A nanobody against a GntR family regulator from Chthoniobacter flavus

The surface covered by this nanobody ran from the start of one helix, along the face of a neighbouring helix, to a strand and its adjoining loop. It mixed aliphatic side chains with basic and acidic ones and exposed backbone groups. It belonged to a GntR family transcriptional regulator from Chthoniobacter flavus, of which the sequence here may be a single domain. Every structure and every effect on binding described below was computed, and none was measured.

Target sequence: MLPFPLQIQPGLPISEQVVYAVKKAVISGLLKPGSRFPSVRAVSQELRIHPNTAHKAIGVLIDEGLLEVHPGIGTVVGQLPSAPSAKELKLFAGQVERLVVEAKNRRLRLDELQAMIERQWNRLTTR

Starting nanobody: QVQLVETGGGLVQPGGSLRLSCAASGFTFSESIVGWARQVPGKGLEWVSYIGASGRIRYQDSVKGRFTISRDNAKSTVYLQMNSLKPEDTAVYYCATVYYDEDLGDYRASWGQGTQVTVSS

Predicted complex (target, then binder):
Amino acid sequence: MLPFPLQIQPGLPISEQVVYAVKKAVISGLLKPGSRFPSVRAVSQELRIHPNTAHKAIGVLIDEGLLEVHPGIGTVVGQLPSAPSAKELKLFAGQVERLVVEAKNRRLRLDELQAMIERQWNRLTTR
Amino acid sequence: QVQLVETGGGLVQPGGSLRLSCAASGFTFSESIVGWARQVPGKGLEWVSYIGASGRIRYQDSVKGRFTISRDNAKSTVYLQMNSLKPEDTAVYYCATVYYDEDLGDYRASWGQGTQVTVSS
């Protein structure tokens, strides 16, 4: 059993779905920092995906620091950084701009958008 | 098959600088995570810094601002510039890589033989 929920959706990049599911599990507290993470083979077998796909997804997670490989121990869930860098904030600002453009294009009011964001923030909090 | 050879260690006074180099072979260097771990006397092995294939860099808090990691994919080499060295930085420094092992079916970490860094008056 994988330590995070995921049902693969057809037609979407599988490795991106795996990466997102792990990120969501970390934010929600299902995956705790320092806990063991399954091998590439175990992920591949459980999700019934090609080993190369599982390999790529886990590689992205290691590169981003959400997973860490420790000599003699294996792969564990990494520590979340305490605060984003200035560079990371600039990237987030670009994503926010794209969201606002789409919201205005669909004629959403600011208060409606703010309420939607607040609901998701509260839903994904580890309380 | 995976080979990691560290150079650049030595004896240096507090406040001094050293540059470590690691020559790598036996794996696809440009697609691996490479970096440095250290063995402090009387303590276990601890990571120091890693740089990923995408160029993402991580540092242990105690070395941030003093150490700089870089990689040269054309030479299959990773470097660690260590400035403002302190006695607590005294350790054996190991070059480390994280790569996918097809036989294991998982990621693996490997390290070299190490190079001694001693910070003392």

Residues are numbered sequentially along each chain, with no antibody numbering scheme. At the outset, the binder's CDR2 lay against the target's Asp63, Glu64 and Glu68, while CDR3 stretched from Val40 and Arg41 across to Pro71. A script chose the swaps, all in the binder, and each step was compared with the template, meaning the best design up to that point.

The first step was D103S+A109I, both in CDR3. Asp103 had hydrogen-bonded through its backbone to the target's Arg41, and Ala109 had rested on the target's Pro71. The pair was predicted to stabilize the complex and became the template. Ser103 kept the backbone bond, while Ile109 reached Val69 as well as Pro71, although the binder's Tyr107 lost a hydrogen bond to the target's His55. The larger aliphatic side chain probably buried more nonpolar surface, but its share of the gain could not be separated from that of the serine.

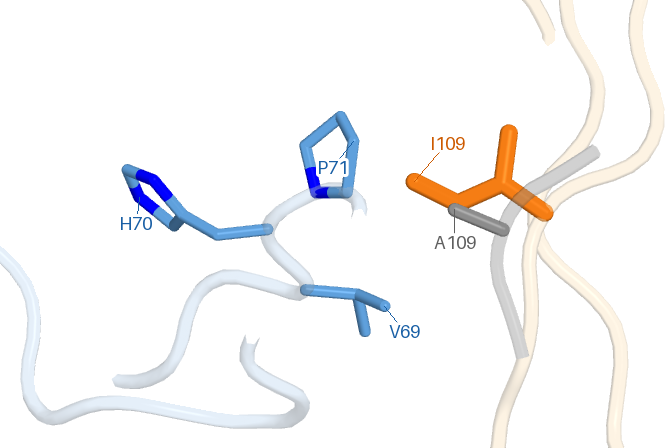
A109I beside Val69, His70 and Pro71, with the old side chain in gray, the new one in orange and the target's residues in blue. Dashes in these pictures mark polar contacts in a single prediction; the discussion ignores those that don't recur across predictions.

Next came R56M+G105D. Arg56 in CDR2 had lain against the target's Glu64, and Gly105 in CDR3 had made backbone-to-backbone hydrogen bonds with the target's Val40 and Arg41. This design ranked far lower and was set aside. It could not be placed on the target with confidence, so no new contacts could be read. An aspartate may have crowded a close backbone approach that suited glycine, and methionine removed a positive charge beside an acidic patch.

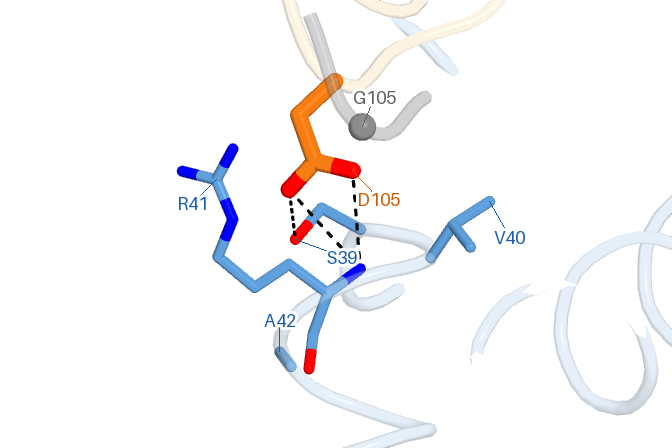
G105D with the target's Ser39, Val40, Arg41 and Ala42.

Y50F+Y107I replaced two tyrosines. Tyr50 in CDR2 had only grazed the target's Ile62, Gly65 and Glu68. Tyr107 in CDR3 had nestled among the target's Val40, His55, Ile58, Gly59 and Ile62, hydrogen-bonding to the backbone of His55 and Gly59. The variant was expected to be a much weaker binder, and the template stood. Phe50 remained peripheral. Ile107 touched Val40, Ile58, Ile62 and Val69 but no longer engaged His55 or Gly59, and the binder's Val98 and Ser103 lost their contacts too. Isoleucine was probably too short for the site and had no hydroxyl to anchor it.

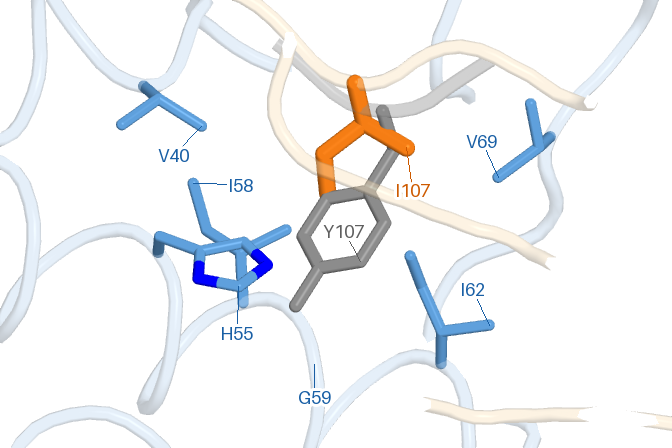
Y107I among the target's Val40, His55, Ile58, Gly59, Ile62 and Val69.

The fourth step was R58K+E102R. In the template, Arg58 of CDR2 had merely brushed the target's Gly65 and Gln79, and Glu102 of CDR3 had made only glancing contact with the target's Arg41. The design ranked higher, and both swaps were carried forward. Lys58 formed a salt bridge with the target's Glu68, a pairing that arginine had made in the starting design, and Arg102 hydrogen-bonded to the target's Asn52. Two loosely engaged positions had found polar partners, and either might have supplied the gain.

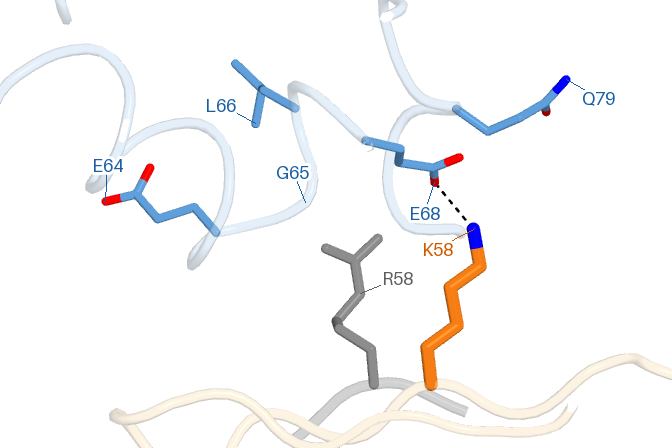
R58K with the target's Glu64, Gly65, Leu66, Glu68 and Gln79.

Y50K+A53S fell within CDR2, where Tyr50 had lightly touched the target's Glu68 and the backbone of Ala53 had hydrogen-bonded to the target's Asp63. The predicted stability was about unchanged, so the template was retained. Lys50 found no lasting partner, and Ser53 only skimmed Asp63. The Lys58 salt bridge disappeared, as did hydrogen bonds from the binder's Trp47 and Tyr107 to the backbone of the target's Val69 and Gly59, respectively. The contacts did not explain why these losses cost so little.

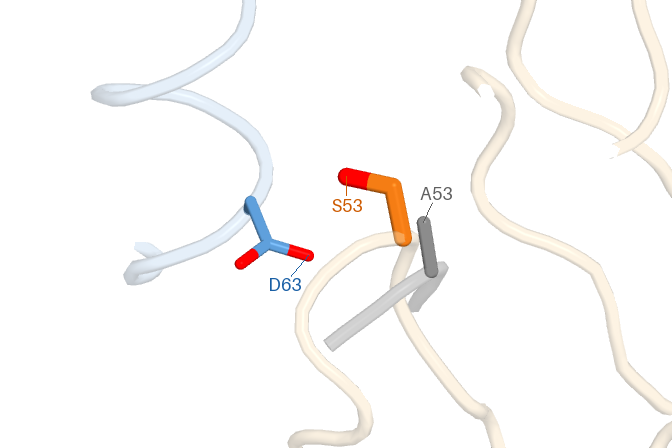
A53S next to the target's Asp63.

In R56H+Y107I, the first swap removed an arginine that lay on the target's Glu64 and by now formed a salt bridge with Glu88. The second removed the tyrosine held by the target's Val40, Ile58, Gly59 and Ile62 and bonded to the backbone of His55 and Gly59. The pair was predicted to destabilize the complex greatly and was dropped. His56 leaned on Asp63 and Glu64 without the salt bridge, and Ile107 packed only against Val69. Elsewhere the binder's Tyr100 gained contact with the target's Pro51, and Arg102 a backbone bond to Arg41. Since both designs containing Ile107 had fallen far, that swap was the natural suspect.

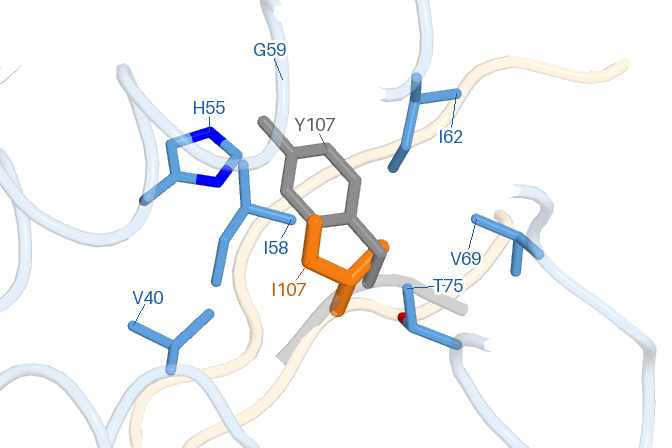
Y107I with the target's Val40, His55, Ile58, Gly59, Ile62, Val69 and Thr75.

The seventh step, I33T+Y100F, altered Ile33 in CDR1, which had packed against the target's Ile62, and Tyr100 in CDR3, which had covered the target's Val40 and His55. It ranked lower and was not kept. Thr33 retained only faint contact with Ile62 and Asp63, whereas Phe100 covered the same residues as the tyrosine. A small polar side chain may have suited the neighbourhood of Ile62 poorly, though a cost from the missing tyrosine hydroxyl could not be excluded.

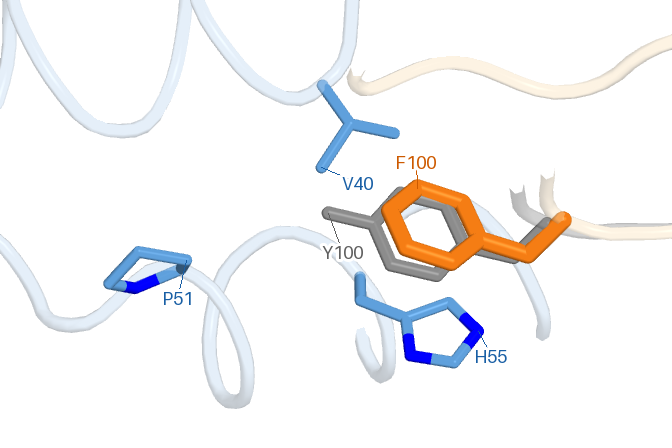
Y100F beside the target's Val40, Pro51 and His55.

L104D+Y107T followed. Leu104 in CDR3 had used its backbone to bond to the target's Arg41, and Tyr107 had occupied its usual site between the target's Val40 and Ile62. A far weaker binder was expected from this pair, which left the template in place. No reliable arrangement of the complex emerged. Threonine was presumably too small to stand in for the ring, and a negative charge introduced near Arg41 brought no evident rescue.

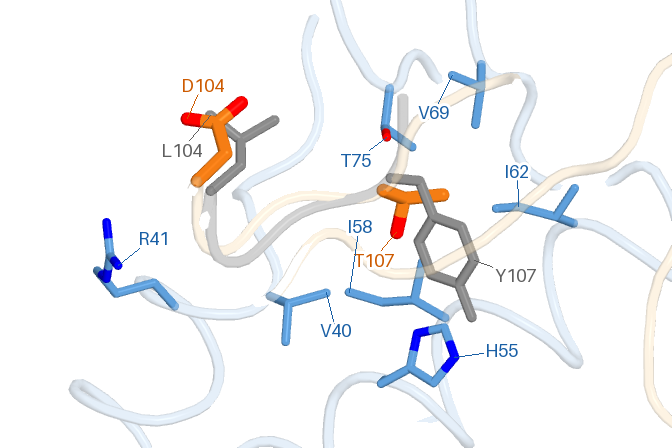
Y107T and L104D with the target's Val40, Arg41, His55, Ile58, Ile62, Val69 and Thr75.

Y100W+D106K changed the tyrosine lying over the target's Val40 and His55, together with a CDR3 aspartate that had sat against the target's Ser39 and hydrogen-bonded to the backbone of Val40. The design ranked much lower and was discarded. Trp100 kept both packing partners, but Lys106 scarcely met Ser39 and made no bond to Val40. The binder's Arg102 and Leu104 also lost their bonds to Asn52 and Arg41. Backbone amides at the start of a helix welcome a carboxylate, so the charge reversal probably loosened the loop, perhaps aided by the bulk of tryptophan.

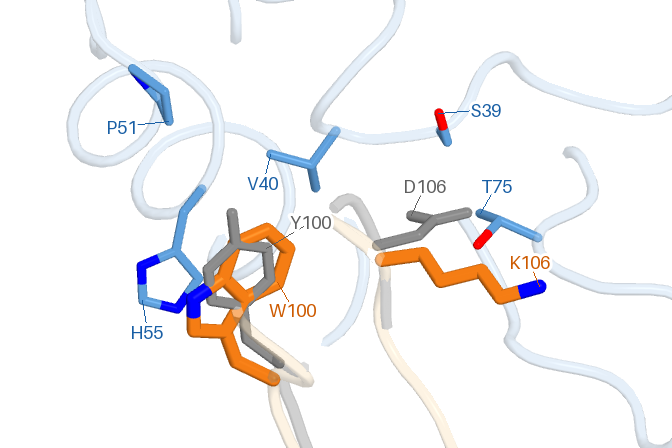
Y100W and D106K with the target's Ser39, Val40, Pro51, His55 and Thr75.

The tenth step was Y107F+I109R. Tyr107 had combined nonpolar packing with bonds to the backbone of the target's His55 and Gly59, and Ile109 had spanned the target's Val69, His70 and Pro71. These swaps were predicted to destabilize the complex and were not adopted. Phe107 preserved the packing but lacked the bonds, while Arg109 traded its packing for a hydrogen bond to the Val69 backbone. The binder's Arg56 gained contact with Asp63, but Trp47, Lys58 and Trp111 lost their holds on Val69, Glu68 and Pro71, respectively. The fall was smaller than with isoleucine or threonine at 107, suggesting that the ring itself did much of the work.

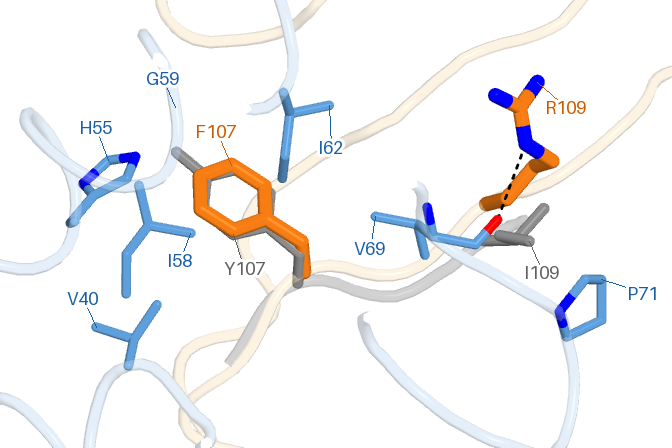
Y107F and I109R with the target's Val40, His55, Ile58, Gly59, Ile62, Val69 and Pro71.

Y100F+Y107N exchanged both the tyrosine covering the target's Val40 and His55 and the one seated against its Ile58, Gly59 and Ile62. The result ranked far below the template, which was kept. Phe100 again maintained its packing, but Asn107 made only marginal contact with its surroundings. Y100F had earlier accompanied a milder fall, so the likelier cause was a short, polar side chain in a largely hydrophobic site.

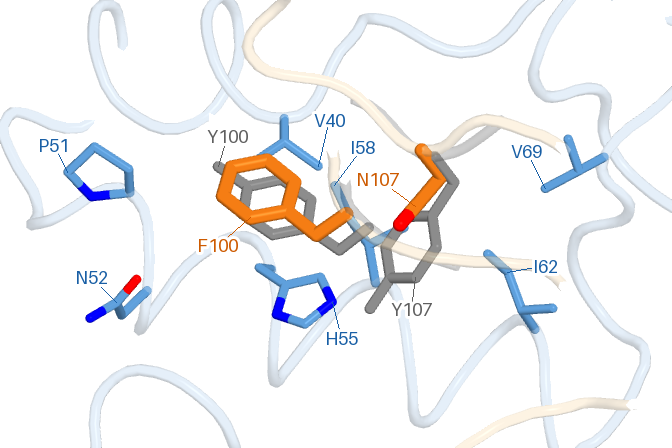
Y107N and Y100F with the target's Val40, Pro51, Asn52, His55, Ile58, Ile62 and Val69.

With R102G+I109N, the binder gave up the arginine bonded to the target's Asn52 and the isoleucine lying along the target's Val69, His70 and Pro71. The complex was predicted to be greatly destabilized, and the swaps were dropped. Gly102 held nothing consistently, Asn109 just grazed the target's Gly72, and the nanobody shifted. Its Ile33, Arg56 and Lys58 gained packing on Val69, Asp63 and Glu68, while Trp47 and Ala53 lost hydrogen bonds and Tyr100 left Val40. Releasing CDR3 at two separate points plausibly allowed the movement.

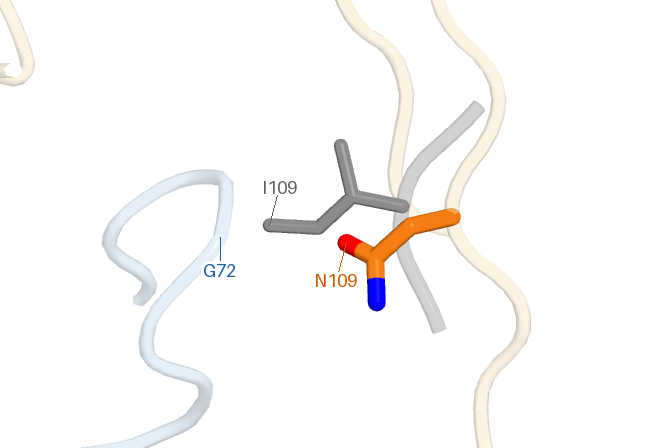
I109N near the target's Gly72, with the old binder laid onto the new pose.

A53R+Y100E placed charges where Ala53 had bonded through its backbone to the target's Asp63 and Tyr100 had rested on the target's Val40 and His55. The design was expected to be a weaker binder and did not replace the template. Arg53 kept the backbone bond and added packing on Asp63, with no salt bridge. Glu100 touched and hydrogen-bonded to His55 but abandoned Val40. The new polar contact probably failed to repay the loss of aromatic cover over the valine.

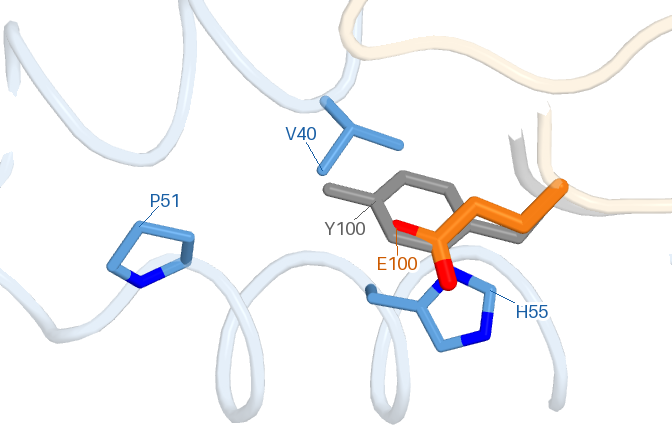
Y100E beside the target's Val40, Pro51 and His55.

The fourteenth step was I33L+G52S. Ile33 had packed against the target's Ile62, and Gly52 in CDR2 had hardly reached the target's Asp63. The pair was predicted to stabilize the complex and became the new template. Leu33 stayed nonpolar but touched Ile62 only lightly, whereas Ser52 settled against Asp63 and hydrogen-bonded to both its side chain and its backbone. The small hydroxyl-bearing residue was the likelier source of the gain, although it was never tested alone.

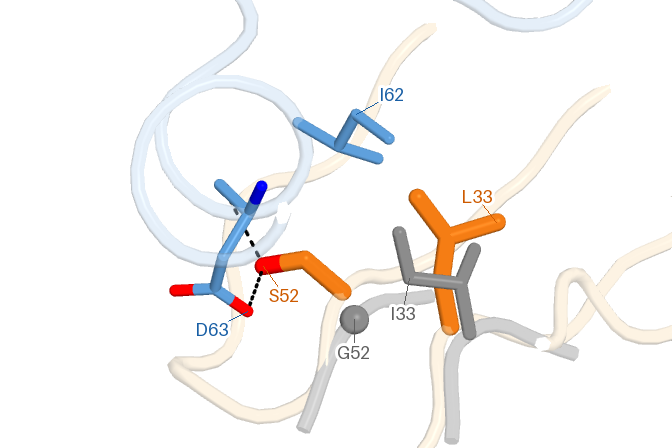
G52S and I33L with the target's Ile62 and Asp63.

L104A+R108T shortened two CDR3 residues. Leu104 had made a backbone bond to the target's Arg41, and Arg108 had been in only slight contact with the target's Val69. The design ranked about level with the template, which stayed. Ala104 preserved the bond and Thr108 was as marginal as the arginine, suggesting that neither original side chain contributed much.

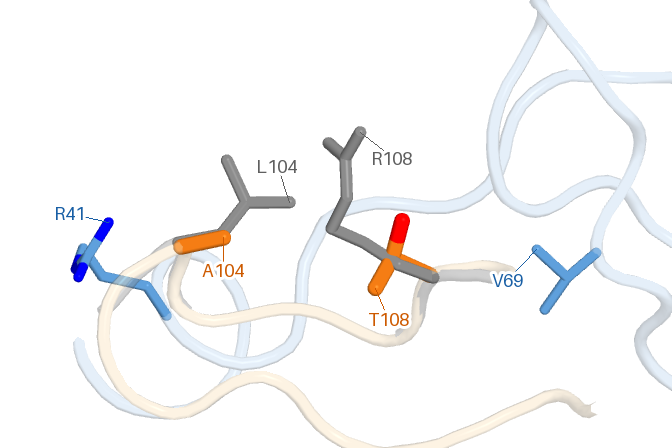
L104A and R108T with the target's Arg41 and Val69.

The best design overall was therefore that of the fourteenth step, carrying I33L+G52S+R58K+E102R+D103S+A109I. It ranked far higher than the starting nanobody, and its interface was predicted with confidence.

Final nanobody: QVQLVETGGGLVQPGGSLRLSCAASGFTFSESLVGWARQVPGKGLEWVSYISASGRIKYQDSVKGRFTISRDNAKSTVYLQMNSLKPEDTAVYYCATVYYDRSLGDYRISWGQGTQVTVSS

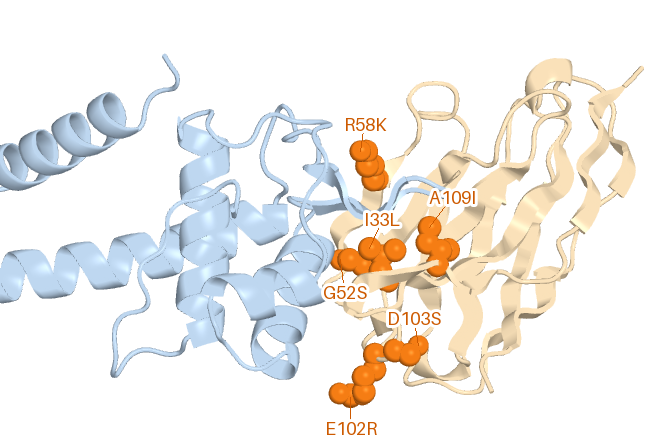
The whole final complex, with the target in pale blue, the binder in pale orange and the side chains that differ from the start as orange spheres.

Because the swaps came in pairs, the lessons for individual positions remain inferences. The predictions favored, above all, tyrosine at binder position 107, packed among the target's Val40, His55, Ile58, Gly59 and Ile62 and bonded to the helix backbone. They also favored tyrosine at 100 over the target's Val40 and His55, and an aliphatic residue such as isoleucine at 109 against its Val69, His70 and Pro71. The binder's backbone from 103 to 105 held the target's Arg41, with Gly105 and Asp106 also securing Val40, while the side chains at 104 and 108 appeared to have latitude.

Around this core, the predictions favored a nonpolar residue at binder position 33 and matched polar partners elsewhere: Ser52 for the target's Asp63, Arg56 for Glu64 and Glu88, Lys58 for Glu68, and Arg102 for Asn52. They counted against designs with a non-aromatic residue at 107, a polar or charged one at 109, glutamate at 100, aspartate at 105 or lysine at 106.